# Tuning a minibinder against a RepB family protein

The target is a RepB family plasmid replication initiator protein from Parasutterella.

Target sequence: MKTKSKSGTLYKEDILQSVLELTAVQAEILSFILSGKTSDAIDLKAFYPVTAADISLLRDMEPQLAFETLQKESSSLFDQFVMIRGGIEAESDEDMEFYRWLGQLRYYEDDKAVGYLFSDMVKLYLPDILKSLQIREKKSSPIQRELGLFGDESGN

Starting binder: SELRRRFHLAAIAVSRIGDAESIERFRAVLARSGDPEIRENAEHTLRLADRGGVRPPEKRDPELEEAYREIDRMLDELERELE

The two are predicted to dock like this:
Amino acid sequence: MKTKSKSGTLYKEDILQSVLELTAVQAEILSFILSGKTSDAIDLKAFYPVTAADISLLRDMEPQLAFETLQKESSSLFDQFVMIRGGIEAESDEDMEFYRWLGQLRYYEDDKAVGYLFSDMVKLYLPDILKSLQIREKKSSPIQRELGLFGDESGN
Amino acid sequence: SELRRRFHLAAIAVSRIGDAESIERFRAVLARSGDPEIRENAEHTLRLADRGGVRPPEKRDPELEEAYREIDRMLDELERELE
């Protein structure tokens, strides 16, 4: 019988691939909310907001189009699955877990905003998610990346 | 305007990772602004975070010192602009 083993690296590759498969807007939403946080700072019961005004600032677009874009991309993000092989809680690299990015969306129609409640996967793997977002967006000053995620280096 | 953009960026920064003291300091800067749109936009940002249950930490996380220095720089600049 072959002995089960866990490399400790396969789930990191899966997280990177999942981040690379996001649209530019979805990656920007995650970066906007998650950059600058530690795992302890993620509250799985809180709804983290993003407004149409935030997206307009990022993409230099009209507020109504920004809100329509935010709603469309959020709905698409909510439908996505993340497959992770040999995750932190797995016994071997052959074990696969399927997660969502989000546990819930909340649409604030009158406020032109969306609230995001994260799955426990986001909290558990936050360091790897943040590293993958940085790889995707290419290097810039961490300070500028952390506070000015909506600058010129956003993905298309 | 450039001042409106700077206030919006500051509201984002303090609402995302700001500690309670930074948020209080930002609110004081907002109260001194003469532009109602700046105040309404920034208050809207802060209220949505609160409505979602986002709680500012009481103390600064030492792992985020560089981010807090940037927040302090942003607030210093806004305070100078309003003097």
């Amino acid at each position: 019988m072959k002995t089960k083993s866990k490399s400790g690296t396969l789930y990191k590759e899966d997280i990177l691939q999942s981040v690379l498969e996001l649209t530019a807007v979805q990656a920007e939403i995650l970066s906007f909310i998650l950059s600058g946080k530690t795992s302890d700072a993620i509250d799985l019961k809180a709804f983290y907001p993003v407004t149409a005004a935030d997206i307009s600032l990022l993409r230099d677009m009209e507020p109504q189009l920004a809100f329509e874009t935010l709603q469309k991309e959020s709905s698409s993000l909510f439908d996505q699955f993340v497959m992770i092989r040999g995750g932190i809680e797995a016994e071997s690299d052959e074990d696969m877990e399927f997660y969502r990015w989000l546990g819930q969306l909340r649409y604030y129609e009158d406020d032109k905003a969306v609230g995001y409640l994260f799955s426990d996967m986001v909290k558990l793997y936050l360091p790897d998610i943040l590293k993958s977002l940085q790889i995707r967006e290419k290097k810039s000053s961490p300070i500028q990346r952390e506070l000015g995620l909506f600058g010129d280096e956003s993905g298309n | 305007s450039e001042l409106r953009r700077r206030f919006h960026l500051a509201a984002i920064a303090v609402s995302r990772i700001g500690d309670a003291e930074s948020i209080e300091r930002f609110r004081a800067v907002l109260a001194r602004s003469g532009d109602p749109e700046i105040r309404e936009n920034a208050e809207h940002t802060l209220r949505l975070a609160d409505r979602g249950g986002v709680r500012p930490p009481e103390k600064r996380d030492p792992e985020l010192e560089e981010a807090y220095r940037e927040i302090d720089r942003m607030l210093d600049e806004l305070e100078r602009e309003l003097e």

All structures here, and all gains or losses in binding, are computed rather than measured.

## 1. L64→E

Binder loop residue L64 rests against the target's G36. What does L64→E do?

The variant is predicted to bind more tightly and becomes the parent sequence. E64 packs against target K37 and T38 and hydrogen-bonds to T38's side chain and backbone. This polar loop probably suits a hydrogen-bonding partner better than leucine.

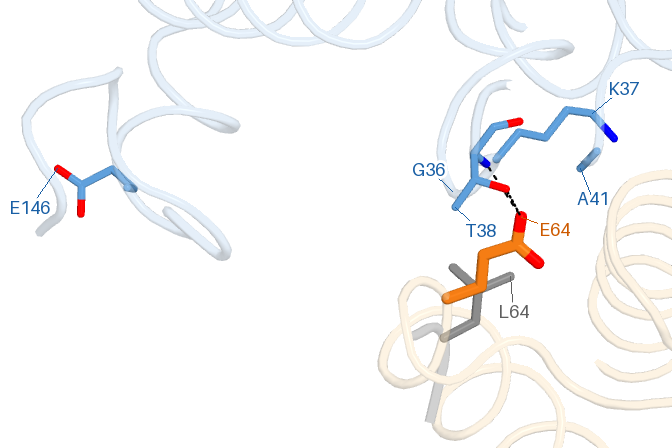
L64→E near target G36, K37 and T38, with the old side chain gray, the new one orange and target residues blue. These views use one predicted model apiece and draw its polar contacts as dashes; the discussion ignores those that don't recur across predictions.

## 2. I12→W + R16→T + R51→Q + G52→V

In the binder's first helix, I12 touches target F32 and D54, while R16 hydrogen-bonds to the target's F32, S35 and K37. In the third, R51 pairs with target D111 and G52 bonds backbone to backbone with F47. How does replacing them all fare?

Predicted binding is far weaker, and the parent sequence stays. No reliable bound structure emerges, so no single substitution can be blamed.

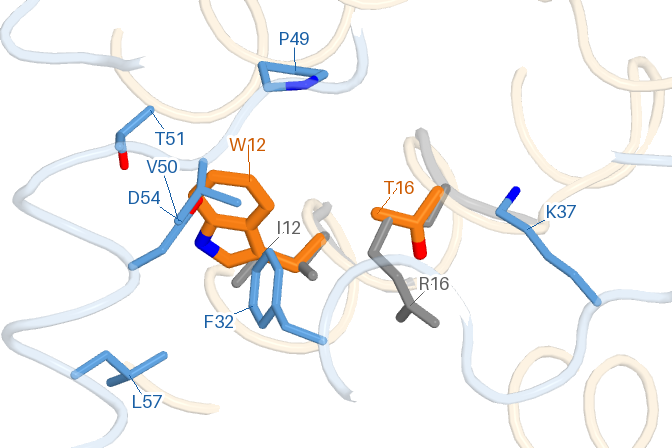
R16→T and I12→W overlaid on the parent's pose, near target F32, K37 and D54.

## 3. R16→Y + I17→N + N41→L + H44→Q

Binder R16 lies against target F32, I17 touches G36, H44 hydrogen-bonds to D111, and N41 has no stable partner. What follows from changing them together?

The set is predicted to be beneficial and is carried forward. Y16 packs against target F32, I33 and P49 and hydrogen-bonds to P49's backbone. N17 and Q44 bond to the backbones of target S35 and D111, respectively, and L41 grazes A53. Better coverage of a hydrophobic patch may help, though the credit cannot be divided.

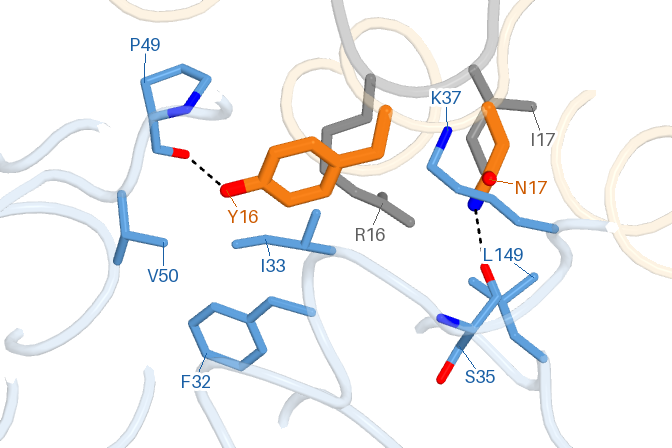
R16→Y and I17→N near target F32, I33, S35 and P49.

## 4. E70→R

In the binder's fourth helix, E70 lies against target L147, G148 and L149. What does reversing its charge do?

Tighter binding is predicted, and R70 joins the parent sequence. It only brushes target L147 and G148, so contacts don't explain the gain. Removing a negative charge near target E146 is one possibility.

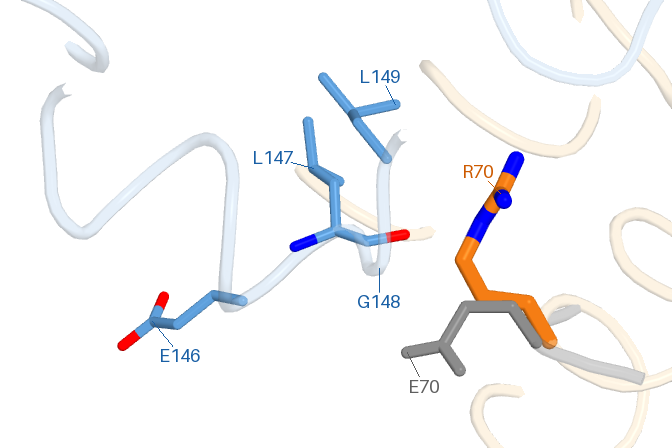
E70→R beside target E146 through L149.

## 5. G52→A

Binder G52 ends the third helix, its backbone bonded to that of target F47. What difference does a methyl group make?

Alanine is predicted to be strongly deleterious and is dropped. The backbone bond survives and A52 touches target P49, but binder A49 loses its own contact with that proline. Glycine may allow a close approach or backbone shape that side chains disturb.

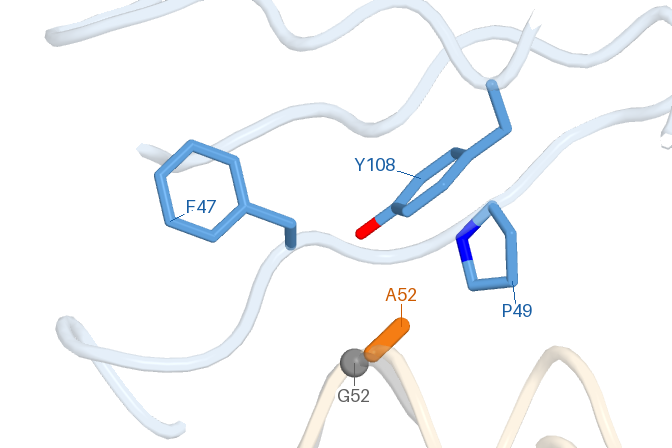
G52→A near target F47, P49 and Y108.

## 6. R5→V

R5, in the binder's first helix, packs against target L57 and forms a salt bridge with E146. How does valine compare?

This variant is predicted to bind much more weakly and is set aside. V5 still touches target L57 but cannot form the salt bridge, suggesting that arginine's reach and charge matter.

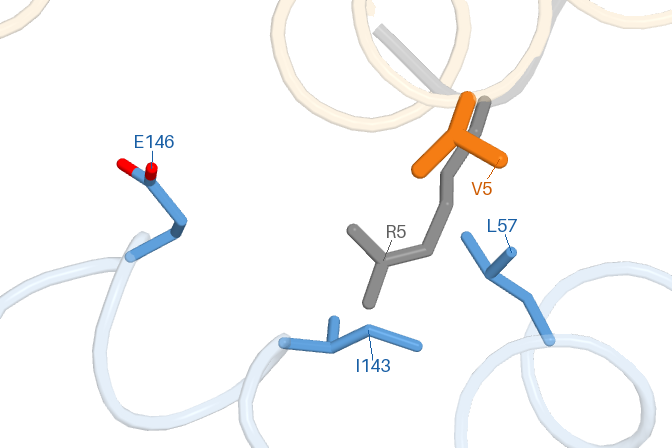
R5→V near target L57, I143 and E146.

## 7. E63→Q + E64→T + A67→F + R70→L

Binder E63 grazes target T38, E64 hydrogen-bonds to it, A67 touches G36, and R70 brushes L147 and G148. How does the binder respond?

Predicted binding weakens, so the parent sequence stands. Q63 bonds to target K37's backbone, F67 stays on G36, and L70 skims L149, but T64 holds no contact. Losing E64's hydrogen bonds is a plausible cost, given round 1.

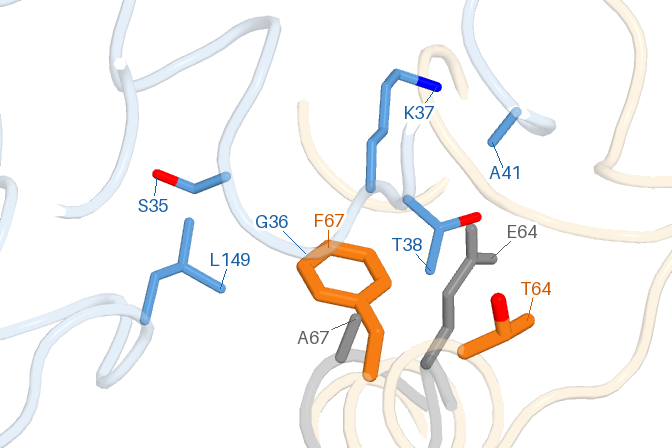
E64→T and A67→F near target G36, K37 and T38.

## 8. A11→L + R39→I + Q44→K + R51→M

Binder A11 and R39 have no lasting target contacts, Q44 bonds to target D111's backbone, and R51 leans on Y108. Which way does this set move binding?

The design is predicted to bind more tightly and becomes the parent sequence. K44 keeps the backbone bond and packs against target D111, while binder L41 settles onto target T51 and A53. L11, I39 and M51 make no persistent contact with the target. A positive charge beside the aspartate may help, but that effect is not isolated.

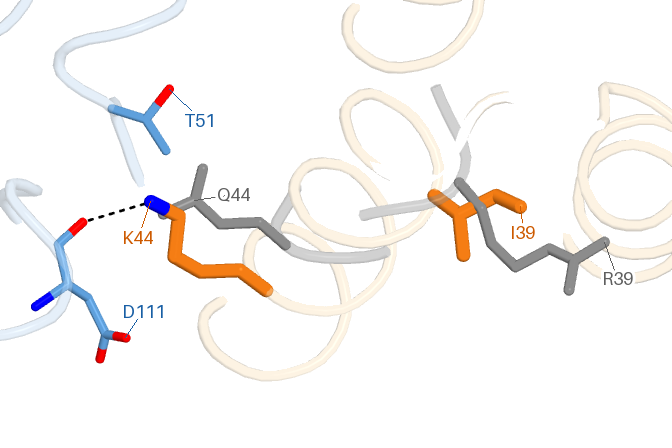
Q44→K and R39→I with target T51 and D111.

## 9. E2→D + A13→L + Y16→I + M74→I

Of these binder positions, only Y16 consistently engages the target, at F32, I33, K37, Y48 and P49. What is the combined effect?

It is predicted to be deleterious, and none of it is kept. I16 retains target F32, I33 and K37 but loses Y48 and P49, and binder L41 leaves target T51. Either loss could contribute, as could the substitutions outside the interface.

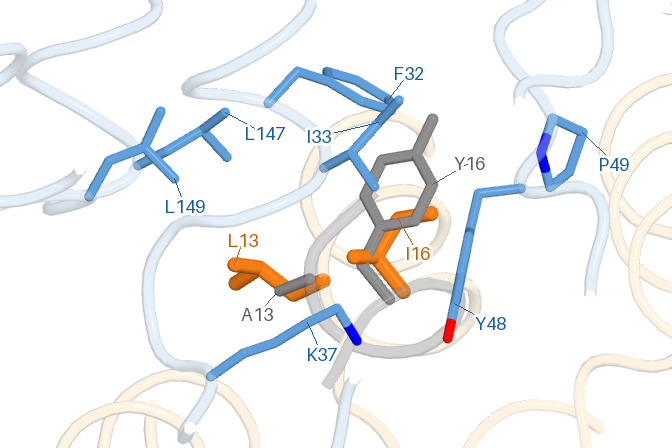
Y16→I and A13→L near target F32, I33, Y48 and P49.

## 10. E2→Y + H8→Y + V54→D + R70→Y

Binder H8 hydrogen-bonds to target D54 and touches A53 and L57. Binder V54 meets target Y48, R70 meets L149, and E2 has no regular partner. What comes of this set?

Much weaker binding is predicted, and the parent sequence remains. The binder's placement becomes uncertain. Disturbing H8's bond or putting a charge against target Y48 are possible causes.

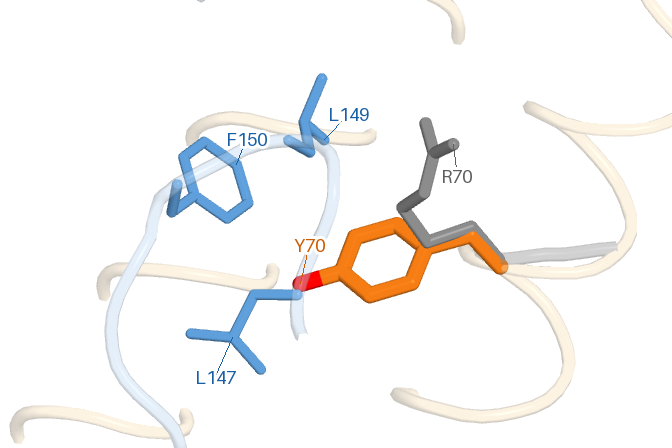
R70→Y overlaid on the parent's pose, near target L147, L149 and F150.

## 11. E2→D + L41→I + L48→Y + G53→K

Binder L41 contacts target T51 and A53, and L48 sits among P49, Y108 and D111. In the binder's next loop, G53 grazes target D43 and A46, while E2 remains unengaged. How do these substitutions fare?

They are predicted to be highly deleterious and are discarded. No dependable complex is modelled. Tyrosine may crowd L48's site, though the other changes could be responsible.

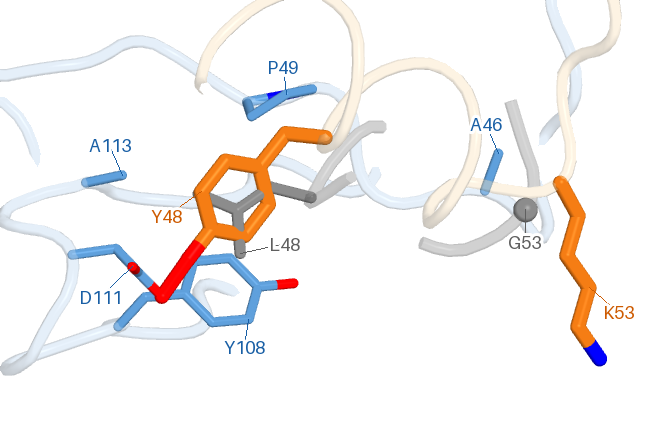
L48→Y and G53→K near target A46, P49, Y108 and D111.

## 12. G52→E

Binder G52 still shares its backbone bond with target F47. What happens with glutamate here?

The variant is predicted to bind more weakly, so glycine stays. E52 keeps that bond and adds a salt bridge to target R106 and a hydrogen bond to Y108. However, binder Y16, L41 and R47 lose contacts with target Y48, T51 and D111, respectively. The binder probably shifts, with the new bonds perhaps making glutamate less costly than alanine.

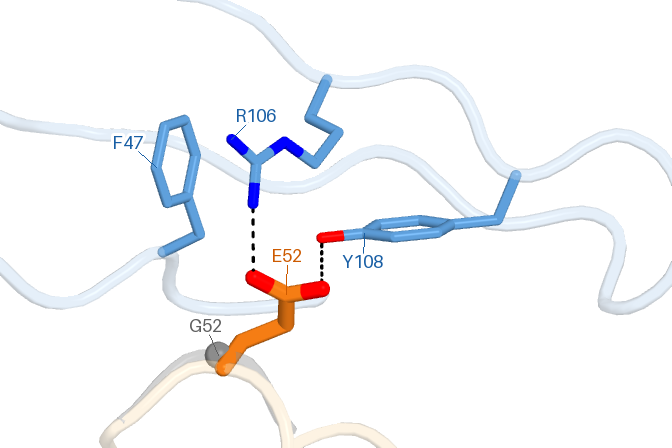
G52→E near target F47, R106 and Y108.

## 13. Y16→M

Binder Y16 covers target F32, I33 and Y48 and hydrogen-bonds to K37 and P49. How does methionine compare?

The substitution is predicted to be roughly neutral, and the parent sequence keeps tyrosine. M16 holds only the packing against target I33 and its own backbone's bond to K37. Tyrosine's extra contacts therefore seem dispensable, and their loss may not explain round 9.

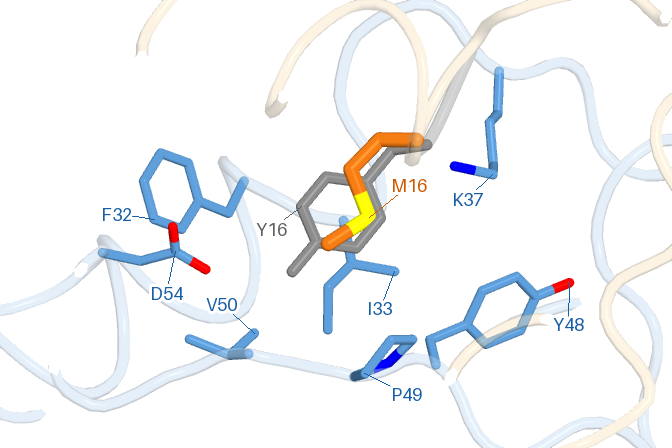
Y16→M near target F32, I33, K37 and P49.

## 14. R6→S + Y16→F + L48→T + R70→W

Binder Y16 and L48 both meet target P49, R70 touches L149, and R6 has no settled contact. Where does this combination lead?

Predicted binding falls sharply, and the variant is dropped. It has no trustworthy pose. Since methionine is tolerated at binder position 16, losing the hydroxyl seems a less likely cause than shrinking L48 or enlarging R70.

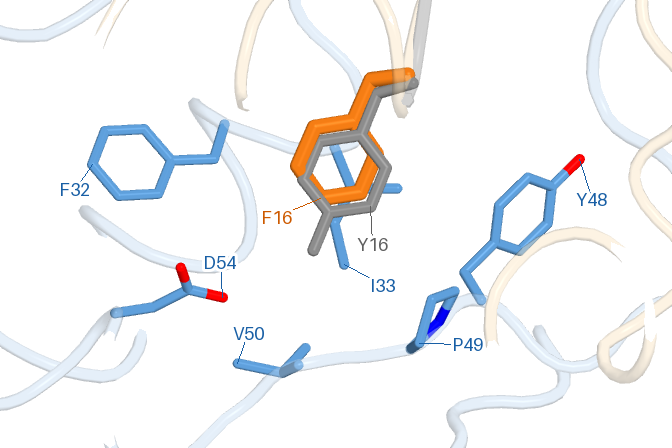
Y16→F overlaid on the parent's pose, near target F32, I33 and P49.

## 15. E63→G

Binder loop residue E63 lightly touches target T38. What does removing its side chain do?

Binding is predicted to stay about the same, and the parent sequence is retained. G63 also grazes target T38, suggesting that this side chain contributes little.

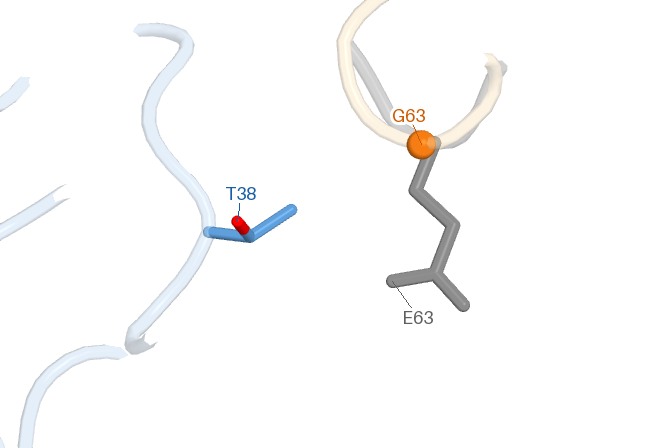
E63→G beside target T38.

## 16. E2→R + K44→Y + R47→P + D61→R

Binder K44 and R47 hold target D111 by a hydrogen bond and a salt bridge, respectively. D61 brushes target T38, and E2 makes no lasting contact. What results?

The variant is predicted to bind far more weakly and is not adopted. Its position on the target is unresolved. Both positive charges beside target D111 are gone, and proline may distort the binder's third helix.

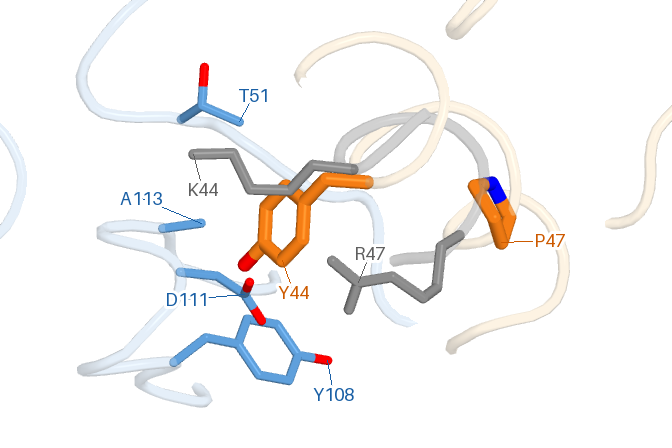
K44→Y and R47→P overlaid on the parent's pose, near target Y108 and D111.

## What the predictions favor

The best design comes from round 8 and carries the substitutions of rounds 1, 3, 4 and 8. It is predicted to bind far more tightly than the starting binder, with a confidently modelled interface.

Final binder: SELRRRFHLALIAVSYNGDAESIERFRAVLARSGDPEIIELAEKTLRLADMGGVRPPEKRDPEEEEAYRRIDRMLDELERELE

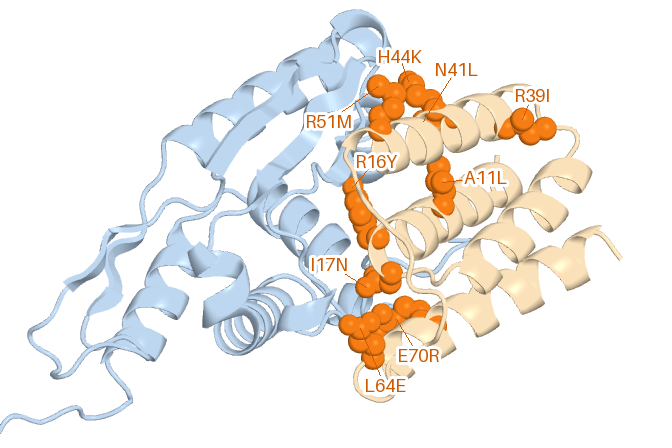
The final complex, with the target pale blue, the binder pale orange and side chains that differ from the start as orange spheres.

Single substitutions give the clearest guidance. The predictions favor glycine at binder position 52, against target F47, and arginine over valine at 5, beside target L57. They prefer glutamate at 64, bonding to target T38, and arginine over glutamate at 70, near target L149. Binder position 16 accepts tyrosine or methionine against target I33, while 63 can do without a side chain.

Other preferences are inferred from the modelled interface and grouped substitutions. Binder L9, I12, L41, L48 and V54 supply hydrophobic packing, H8 hydrogen-bonds to target D54, and K44 and R47 offer positive charge to target D111.

The predictions argue against adding a side chain at binder position 52, even one that makes new bonds, and against shortening R5. More tentatively, they discourage resizing L48, replacing H8, or stripping the positive charges that face target D111.